# Designing a nanobody against SixA

The target is the phosphohistidine phosphatase SixA from Desulfacinum.

Target sequence: MRVYLMQHARPVPKEENPAQPLSPQGVGDAEAMGSRLAAAGVCPDVLFHSPKERAKETARIVREKLGGSGRMVERDDLAPLADPGSVLADLEAASGECLVVGHLPHLARLATRLLTGGLRDEPPLVKFEQGAVLCLVRDGEVWKVAWMLTPQWAAKA

Starting nanobody, numbered sequentially along the chain: QVQLVESGGGLVQAGGTLKLSCAASGSISSFETMAWYRQAPGKQRELVASINRDGRTKYADSVKGRFTISKDNAENTLYLRMNSLKPEDTAVYYCKAAEILRDKRVHYWGQGTQVTVSS

Structure prediction before any mutation:
């Protein structure tokens, strides 16, 4: 079973728009990432996203590139400073594949807890950047990194 | 609006057993996840055990082999059976449920029940 952890794509600055929707670069990055995930055969049953506009827009664009399947589901516990515990429990118990669009530091803490079997969430073991996707695979009772893709690499295809 | 009410907490000697219950005001069969959390004084709230809609469970390492989560859809009740209790298990225990409404995952919390384990 695989889980895809994605940091939202680049938003406009808060000073330009307090809702911080995706910038034109952020839209392009999300589209490129979605196309590369589609080419890799990524097909999650659900796309979780935080309530933030930048996360919702990222999930929507990626879902569209993946063929419009998979249910978009908003989660308050994907906020930047949320405790990763409830998301962690859901991922550990999940029977299907999901893509999670979230924020730092929450996403890095979540990834670190998964990789360490719940032992710790700091210091972070994964360096995310906006628009990057980390693929984790469950192997027995442990999680392992399968791959990580960044927008710079997606754009070269 | 779903309400969750915990019961079964109390004072128990180390090595003892307690069974916590969480009664829901409505049907629990549609919940995606139900869980027990605990919070000791001065510590963050932590997951103890969870059970999802298909019955799959997860436990914190500190309670594996001692605690058992279960639910009864007919009684709309979540349970936590706690065996071999240790002073480190002393905390307020909270029931949590989650469901999906209009494409949003919504969480419900109980008020908590105190568990105190004396040495």
């Amino acid at each position: 079973m695989r889980v895809y952890l994605m940091q939202h794509a680049r938003p406009v600055p808060k000073e330009e728009n307090p809702a911080q929707p995706l910038s034109p670069q952020g839209v392009g990055d999300a589209e490129a990432m979605g196309s590369r995930l589609a080419a890799a055969g990524v097909c999650p049953d659900v796309l979780f996203h935080s309530p933030k506009e930048r996360a919702k827009e990222t999930a929507r664009i990626v879902r569209e590139k993946l063929g419009g399947s998979g249910r978009m589901v908003e989660r308050d516990d994907l906020a930047p400073l949320a405790d990763p515990g409830s998301v962690l429990a859901d991922l550990e118990a999940a029977s299907g594949e999901c893509l999670v669009v979230g924020h730092l530091p929450h996403l890095a803490r979540l990834a670190t807890r998964l990789l360490t079997g719940g032992l710790r969430d700091e210091p972070p073991l994964v360096k995310f950047e906006q628009g990057a996707v980390l693929c984790l695979v469950r192997d027995g009772e442990v999680w392992k990194v399968a791959w990580m893709l960044t927008p710079q690499w997606a754009a070269k295809a | 609006q779903v309400q969750l009410v915990e019961s079964g907490g109390g004072l128990v000697q180390a090595g003892g057993t307690l069974k916590l219950s969480c009664a829901a005001s409505g049907s629990i069969s549609s919940f995606e996840t139900m869980a027990w959390y605990r919070q000791a004084p001065g510590k963050q709230r932590e997951l103890v055990a969870s059970i999802n809609r298909d019955g799959r469970t997860k436990y914190a390492d500190s309670v594996k082999g001692r605690f058992t989560i279960s639910k009864d859809n007919a009684e709309n009740t979540l349970y936590l059976r706690m065996n071999s209790l240790k002073p480190e298990d002393t905390a307020v225990y909270y029931c949590k449920a989650a469901e999906i409404l209009r494409d949003k995952r919504v969480h419900y919390w109980g008020q908590g029940t105190q568990v105190t384990v004396s040495s």

Every structure and outcome here is a computer prediction, and none has been confirmed by experiment.

## 1. N52Y and R56Q

What happens when the nanobody's CDR2 loop takes N52Y and R56Q? The mutant ranks lower than the starting design. Neither can be placed reliably on the target, so there are no contacts to explain the difference. The starting design remains the current lead.

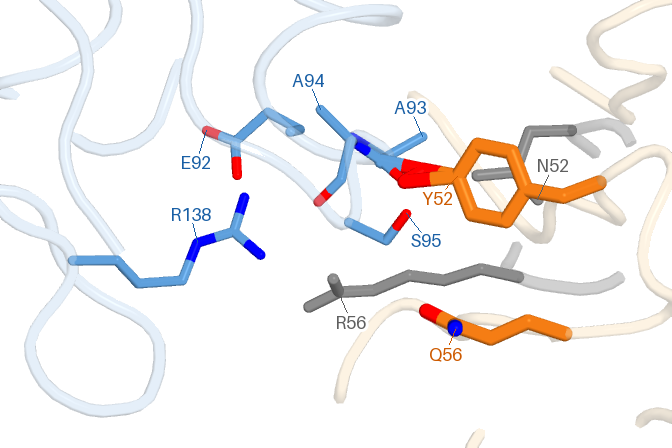
N52Y and R56Q with target E92, A93, S95 and R138, showing old side chains in gray, new ones in orange and target residues in blue. Each close-up shows one of several predicted models, with close polar atoms joined by dashes; the text follows the consensus of the predictions, so the two can differ.

## 2. I100V

How does I100V, which trims one carbon from a CDR3 side chain, affect the design? Predicted binding is essentially unchanged. The binding position is still uncertain, so this says little about what the site prefers. The replacement is not kept.

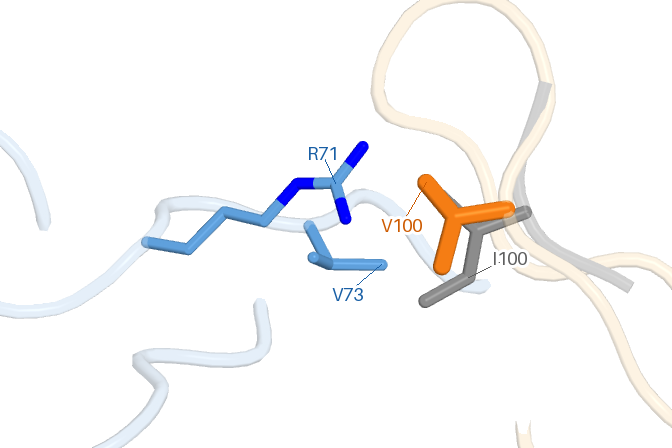
I100V with target R71 and V73.

## 3. R105Y

What does R105Y do further along CDR3? This mutant is expected to be a stronger binder and becomes the current lead. With arginine the nanobody has no dependable placement, but with tyrosine it does. Y105 lies against target F48, V73, R75 and D90 and hydrogen bonds to D90, while its backbone pairs with that of target E74. Tyrosine seems well suited to this mixed surface, offering a ring for the nonpolar parts and a hydroxyl for the acid.

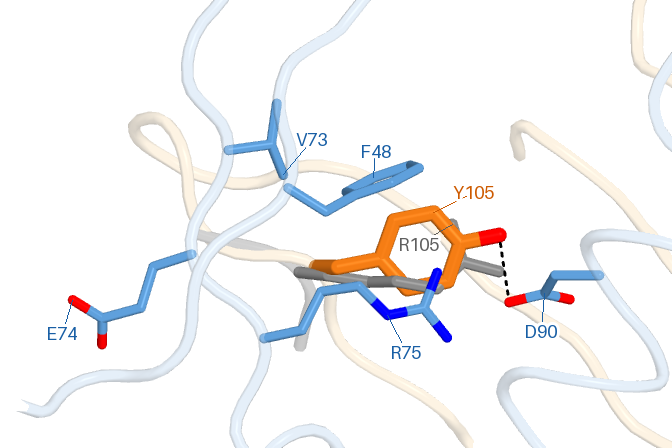
R105Y with target F48, V73, E74, R75 and D90.

## 4. R56Y and K58F

How does the design respond to two aromatic replacements in CDR2, R56Y and K58F? Predicted binding is improved, and both enter the current lead. Y56 rests on target S95, as the arginine did. K58 touched target A93 and hydrogen bonded to the backbone of A94, but sat near the positive R138. F58 instead lies on the target helix at E92 and A93.

Relief of charge repulsion may contribute, though neither replacement is tested alone. Nearby contacts also shift: nanobody L47 takes over from Y37 against target A89, and nanobody D54 gains a hydrogen bond to target S95.

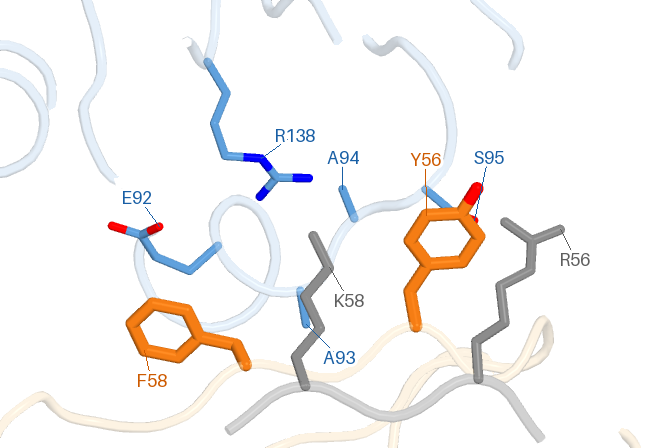
R56Y and K58F with target E92, A93, A94, S95 and R138.

## 5. D54Y and Y56N

What if D54Y and Y56N move the tyrosine along CDR2? The pair is predicted to be harmless, with no gain, and is set aside. Y54 only grazes target S95, where the aspartate made a hydrogen bond. N56 leaves S95 to touch target A93 and hydrogen bond to its backbone, so the losses and gains may cancel.

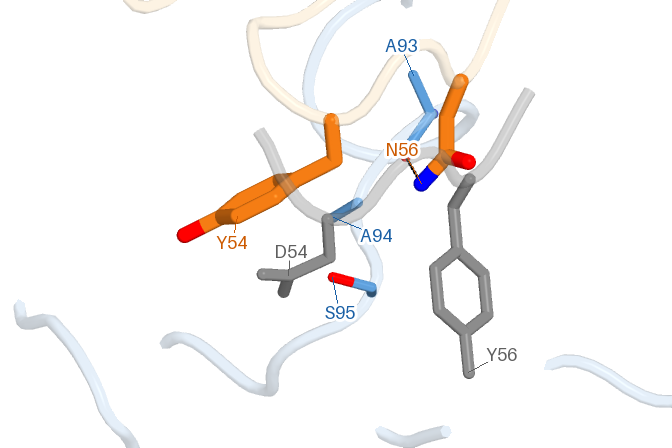
D54Y and Y56N with target A93, A94 and S95.

## 6. Y56R and F58Y

Where do Y56R and F58Y leave the design? It ranks level with the current lead, which stays. R56 contacts target A93 and S95, although its charge comes near R138. Y58 keeps the contact with target E92 but loses A93. Since arginine can return to position 56, the gain in mutant 4 may owe more to the ring at 58.

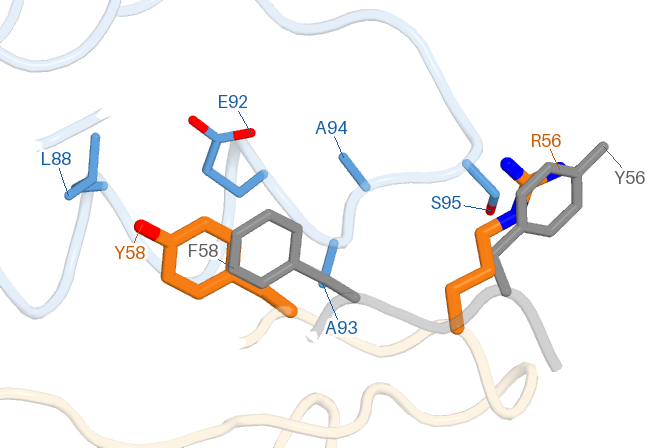
Y56R and F58Y with target L88, E92, A93, A94 and S95.

## 7. D103G

What is the effect of removing a CDR3 side chain with D103G? Predicted binding is reduced, so the aspartate stays. Glycine keeps the backbone hydrogen bond to target E74 but cannot make the salt bridge that D103 forms with target R71 in this lead. That loss is a plausible cause, although some CDR2 contacts also disappear.

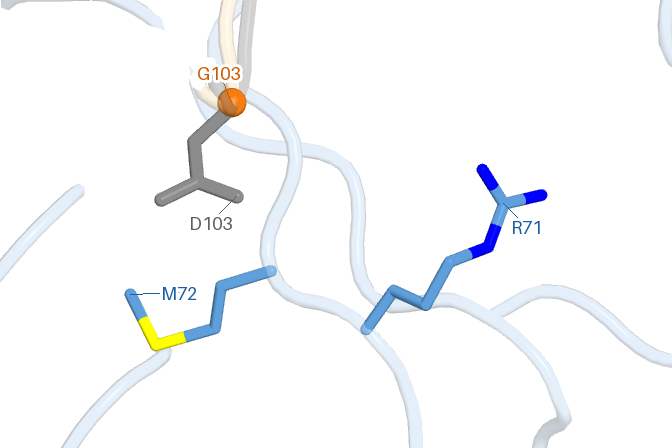
D103G with target R71 and M72.

## 8. S50I and I100V

How does S50I in CDR2 fare together with I100V in CDR3? The mutant is far superior by the score and becomes the current lead. S50 hardly reached target A89 and A93, whereas I50 sits against both. V100 contacts target R71 and V73, just as the isoleucine did.

Alanines leave a low, nonpolar patch on a helix, which a larger hydrophobic side chain can cover. That makes S50I the likelier source of the gain, but I100V is never tested alone in a reliably placed design.

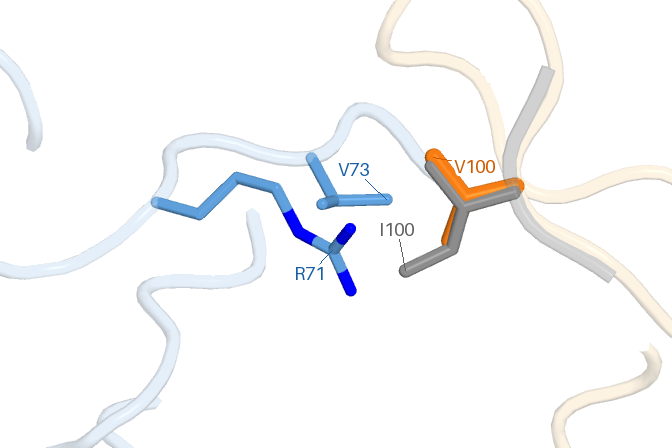
I100V with target R71 and V73.

## 9. D103E

Does lengthening the CDR3 acid with D103E matter? Predicted binding is about the same, and the replacement is dropped. In the new lead, D103 has no salt bridge to target R71 and contributes only its backbone hydrogen bond to target E74. Glutamate preserves that bond and adds nothing.

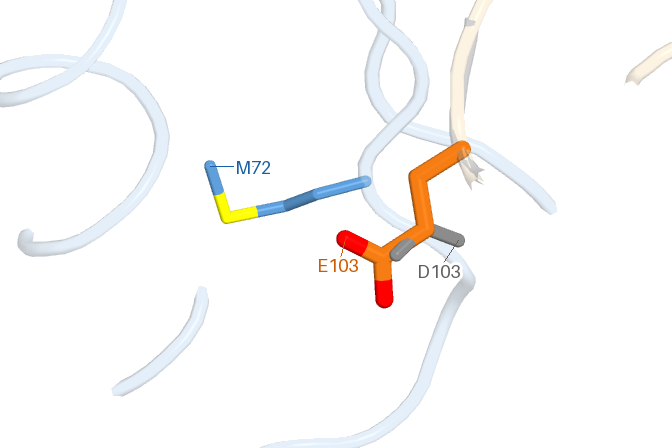
D103E with target M72.

## 10. T33Y and D54Y

What comes of T33Y in CDR1 alongside D54Y in CDR2? The mutant ranks much lower and is discarded. T33 only brushed target D90, while Y33 presses against it and forms a hydrogen bond. Meanwhile, nanobody positions 52 and 54 both lose their hydrogen bonds to target S95.

Similar losses were tolerated in mutant 5, which also carried D54Y, so suspicion falls on the bulk of Y33. Its new contacts do not explain the drop.

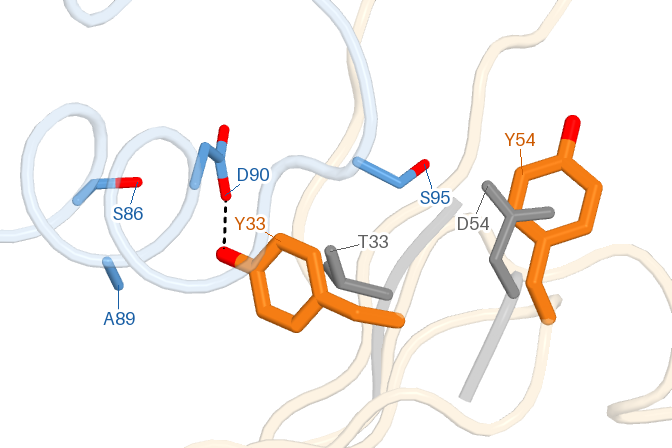
T33Y and D54Y with target S86, A89, D90 and S95.

## 11. Y56S and Y105M

What follows when Y56S and Y105M exchange a tyrosine in each of CDR2 and CDR3? This mutant is expected to be a much weaker binder, and the current lead stands. S56 scarcely reaches target S95. M105 still touches target F48 and R75 and pairs with the E74 backbone, but loses V73 and D90. Methionine supplies a nonpolar surface without a ring or hydroxyl, which may be too little here.

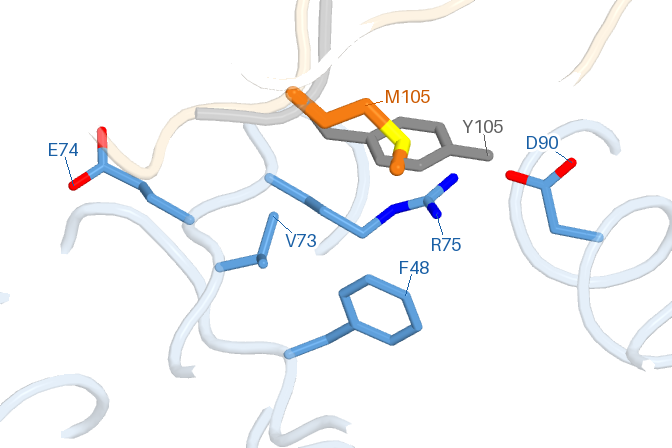
Y105M with target F48, V73, E74, R75 and D90.

## 12. D54Y and Y56S

And if Y56S is paired with D54Y instead? Predicted binding is roughly unchanged, so neither is adopted. Y54 again gives up the hydrogen bond to target S95, while S56 trades its contact with S95 for a hydrogen bond to the backbone of target A93. Tolerance of serine here points to Y105M as the main problem in mutant 11.

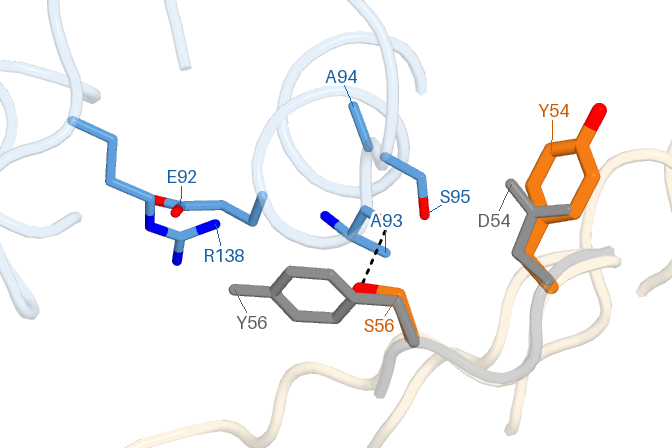
D54Y and Y56S with target E92, A93, A94, S95 and R138.

## 13. N52G and Y105Q

How do N52G in CDR2 and Y105Q in CDR3 compare with the current lead? The pair is predicted to be very harmful and is rejected. G52 loses the asparagine's hydrogen bonds to target S95 and the A93 backbone. Q105 keeps the backbone pairing, touches target R75 and hydrogen bonds to R75 and D90, but leaves F48 and V73. Polar contacts seem a poor substitute for the ring, though N52G may share the blame.

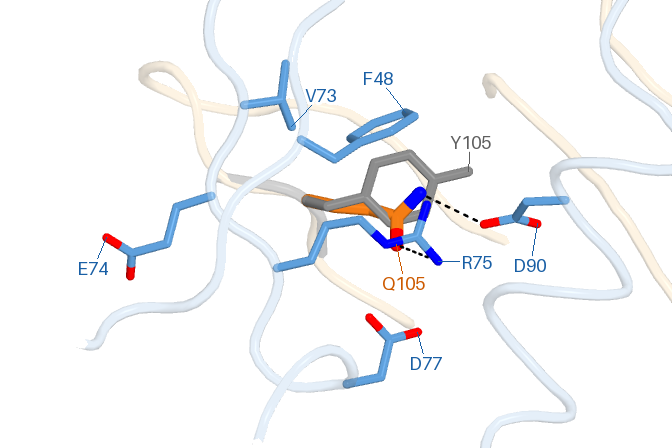
Y105Q with target F48, V73, E74, R75, D77 and D90.

## 14. F58Y and K96W

What do F58Y in CDR2 and K96W at the base of CDR3 bring? Predicted binding is sharply reduced, and neither is kept. Y58 lies on target E92 as the phenylalanine did. W96 loses the lysine's hydrogen bond to target S86 and makes only glancing contact with D90. Because F58Y was tolerated in mutant 6, the likelier cause is putting a bulky ring in place of a flexible, positive side chain near this acid.

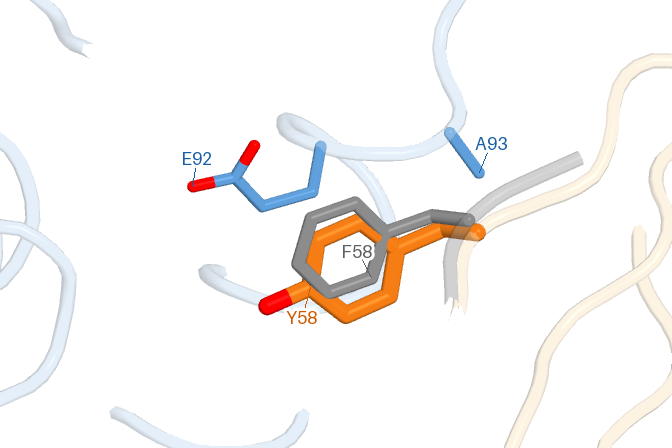
F58Y with target E92 and A93.

## 15. D103G

How does D103G behave in the current lead? It ranks about the same and is not adopted. The backbone hydrogen bond to target E74 survives, and nanobody R53 comes near the like charge of target R71 at no evident cost. Unlike in mutant 7, there is no salt bridge to lose, which may explain why one replacement gives different results in two backgrounds.

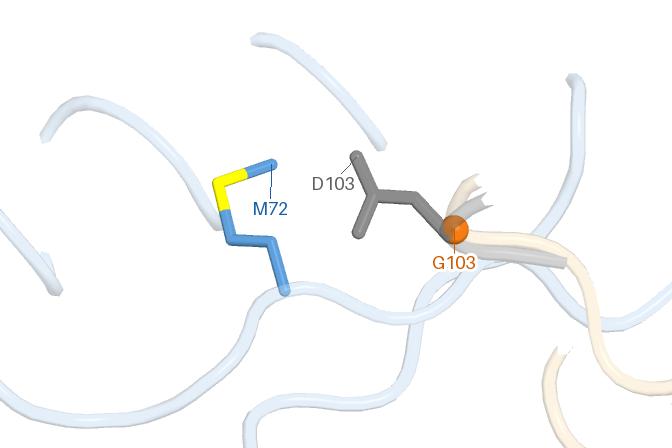
D103G with target M72.

## 16. D103T and Y105V

What happens with two branched side chains in CDR3, D103T and Y105V? The mutant is far inferior by the score, so the current lead holds. The nanobody can no longer be placed reliably, leaving no new contacts to read. Position 103 accepts both glutamate and glycine in this lead, so the probable cause is that valine is too short to do the work of Y105.

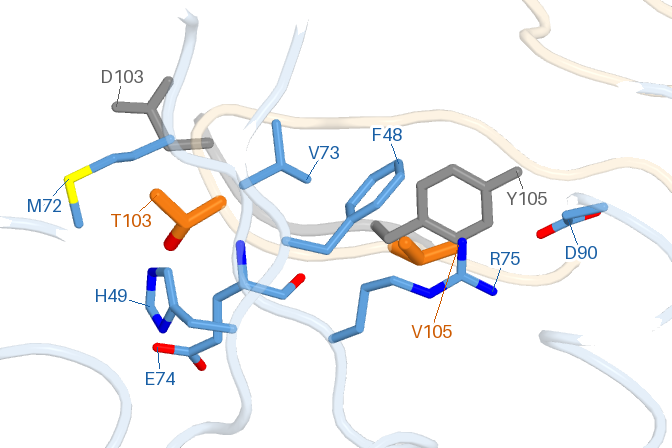
D103T and Y105V laid onto the earlier design's pose, with target F48, V73, E74, R75 and D90.

## What the target wants

The best design is mutant 8, which carries S50I, R56Y, K58F, I100V and R105Y. It ranks far higher than the start and has a confidently predicted interface.

Final nanobody: QVQLVESGGGLVQAGGTLKLSCAASGSISSFETMAWYRQAPGKQRELVAIINRDGYTFYADSVKGRFTISKDNAENTLYLRMNSLKPEDTAVYYCKAAEVLRDKYVHYWGQGTQVTVSS

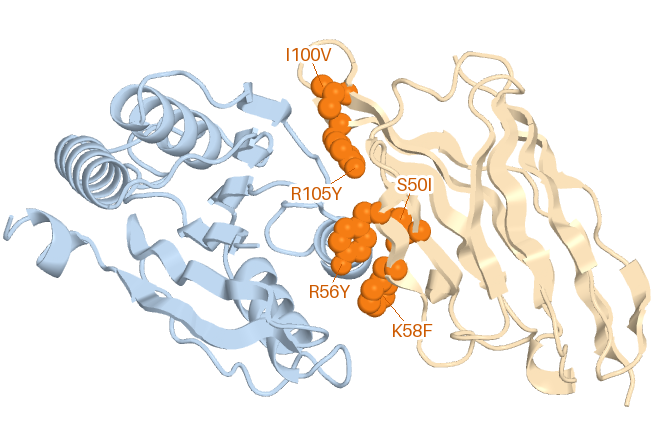
The whole final complex, with the target pale blue, the nanobody pale orange and side chains that differ from the start as orange spheres.

Above all, the predictions favor tyrosine at nanobody position 105, covering target F48, V73 and R75 and hydrogen bonding to D90. The backbone at 103 and 105 pairs with the target strand at E74, while a branched hydrophobic residue at 100 rests on target R71 and V73.

Along the target helix, they favor nonpolar cover: nanobody L47 and I50 over the patch formed by target A89 and A93, and an aromatic ring at 58 against target E92. Polar contacts complete the modelled interface. Nanobody N52, K96 and H107 hydrogen bond to target S95, S86 and D77, and nanobody E32, K64 and K104 form salt bridges with target R71, E141 and D76, respectively.

Positions 54 and 56 appear flexible, as does the side chain at 103 when it makes no salt bridge. The predictions argue against giving up Y105, returning to lysine at 58, stripping the side chain from 52, or placing large rings at 33 and 96, though these warnings rest mostly on paired replacements.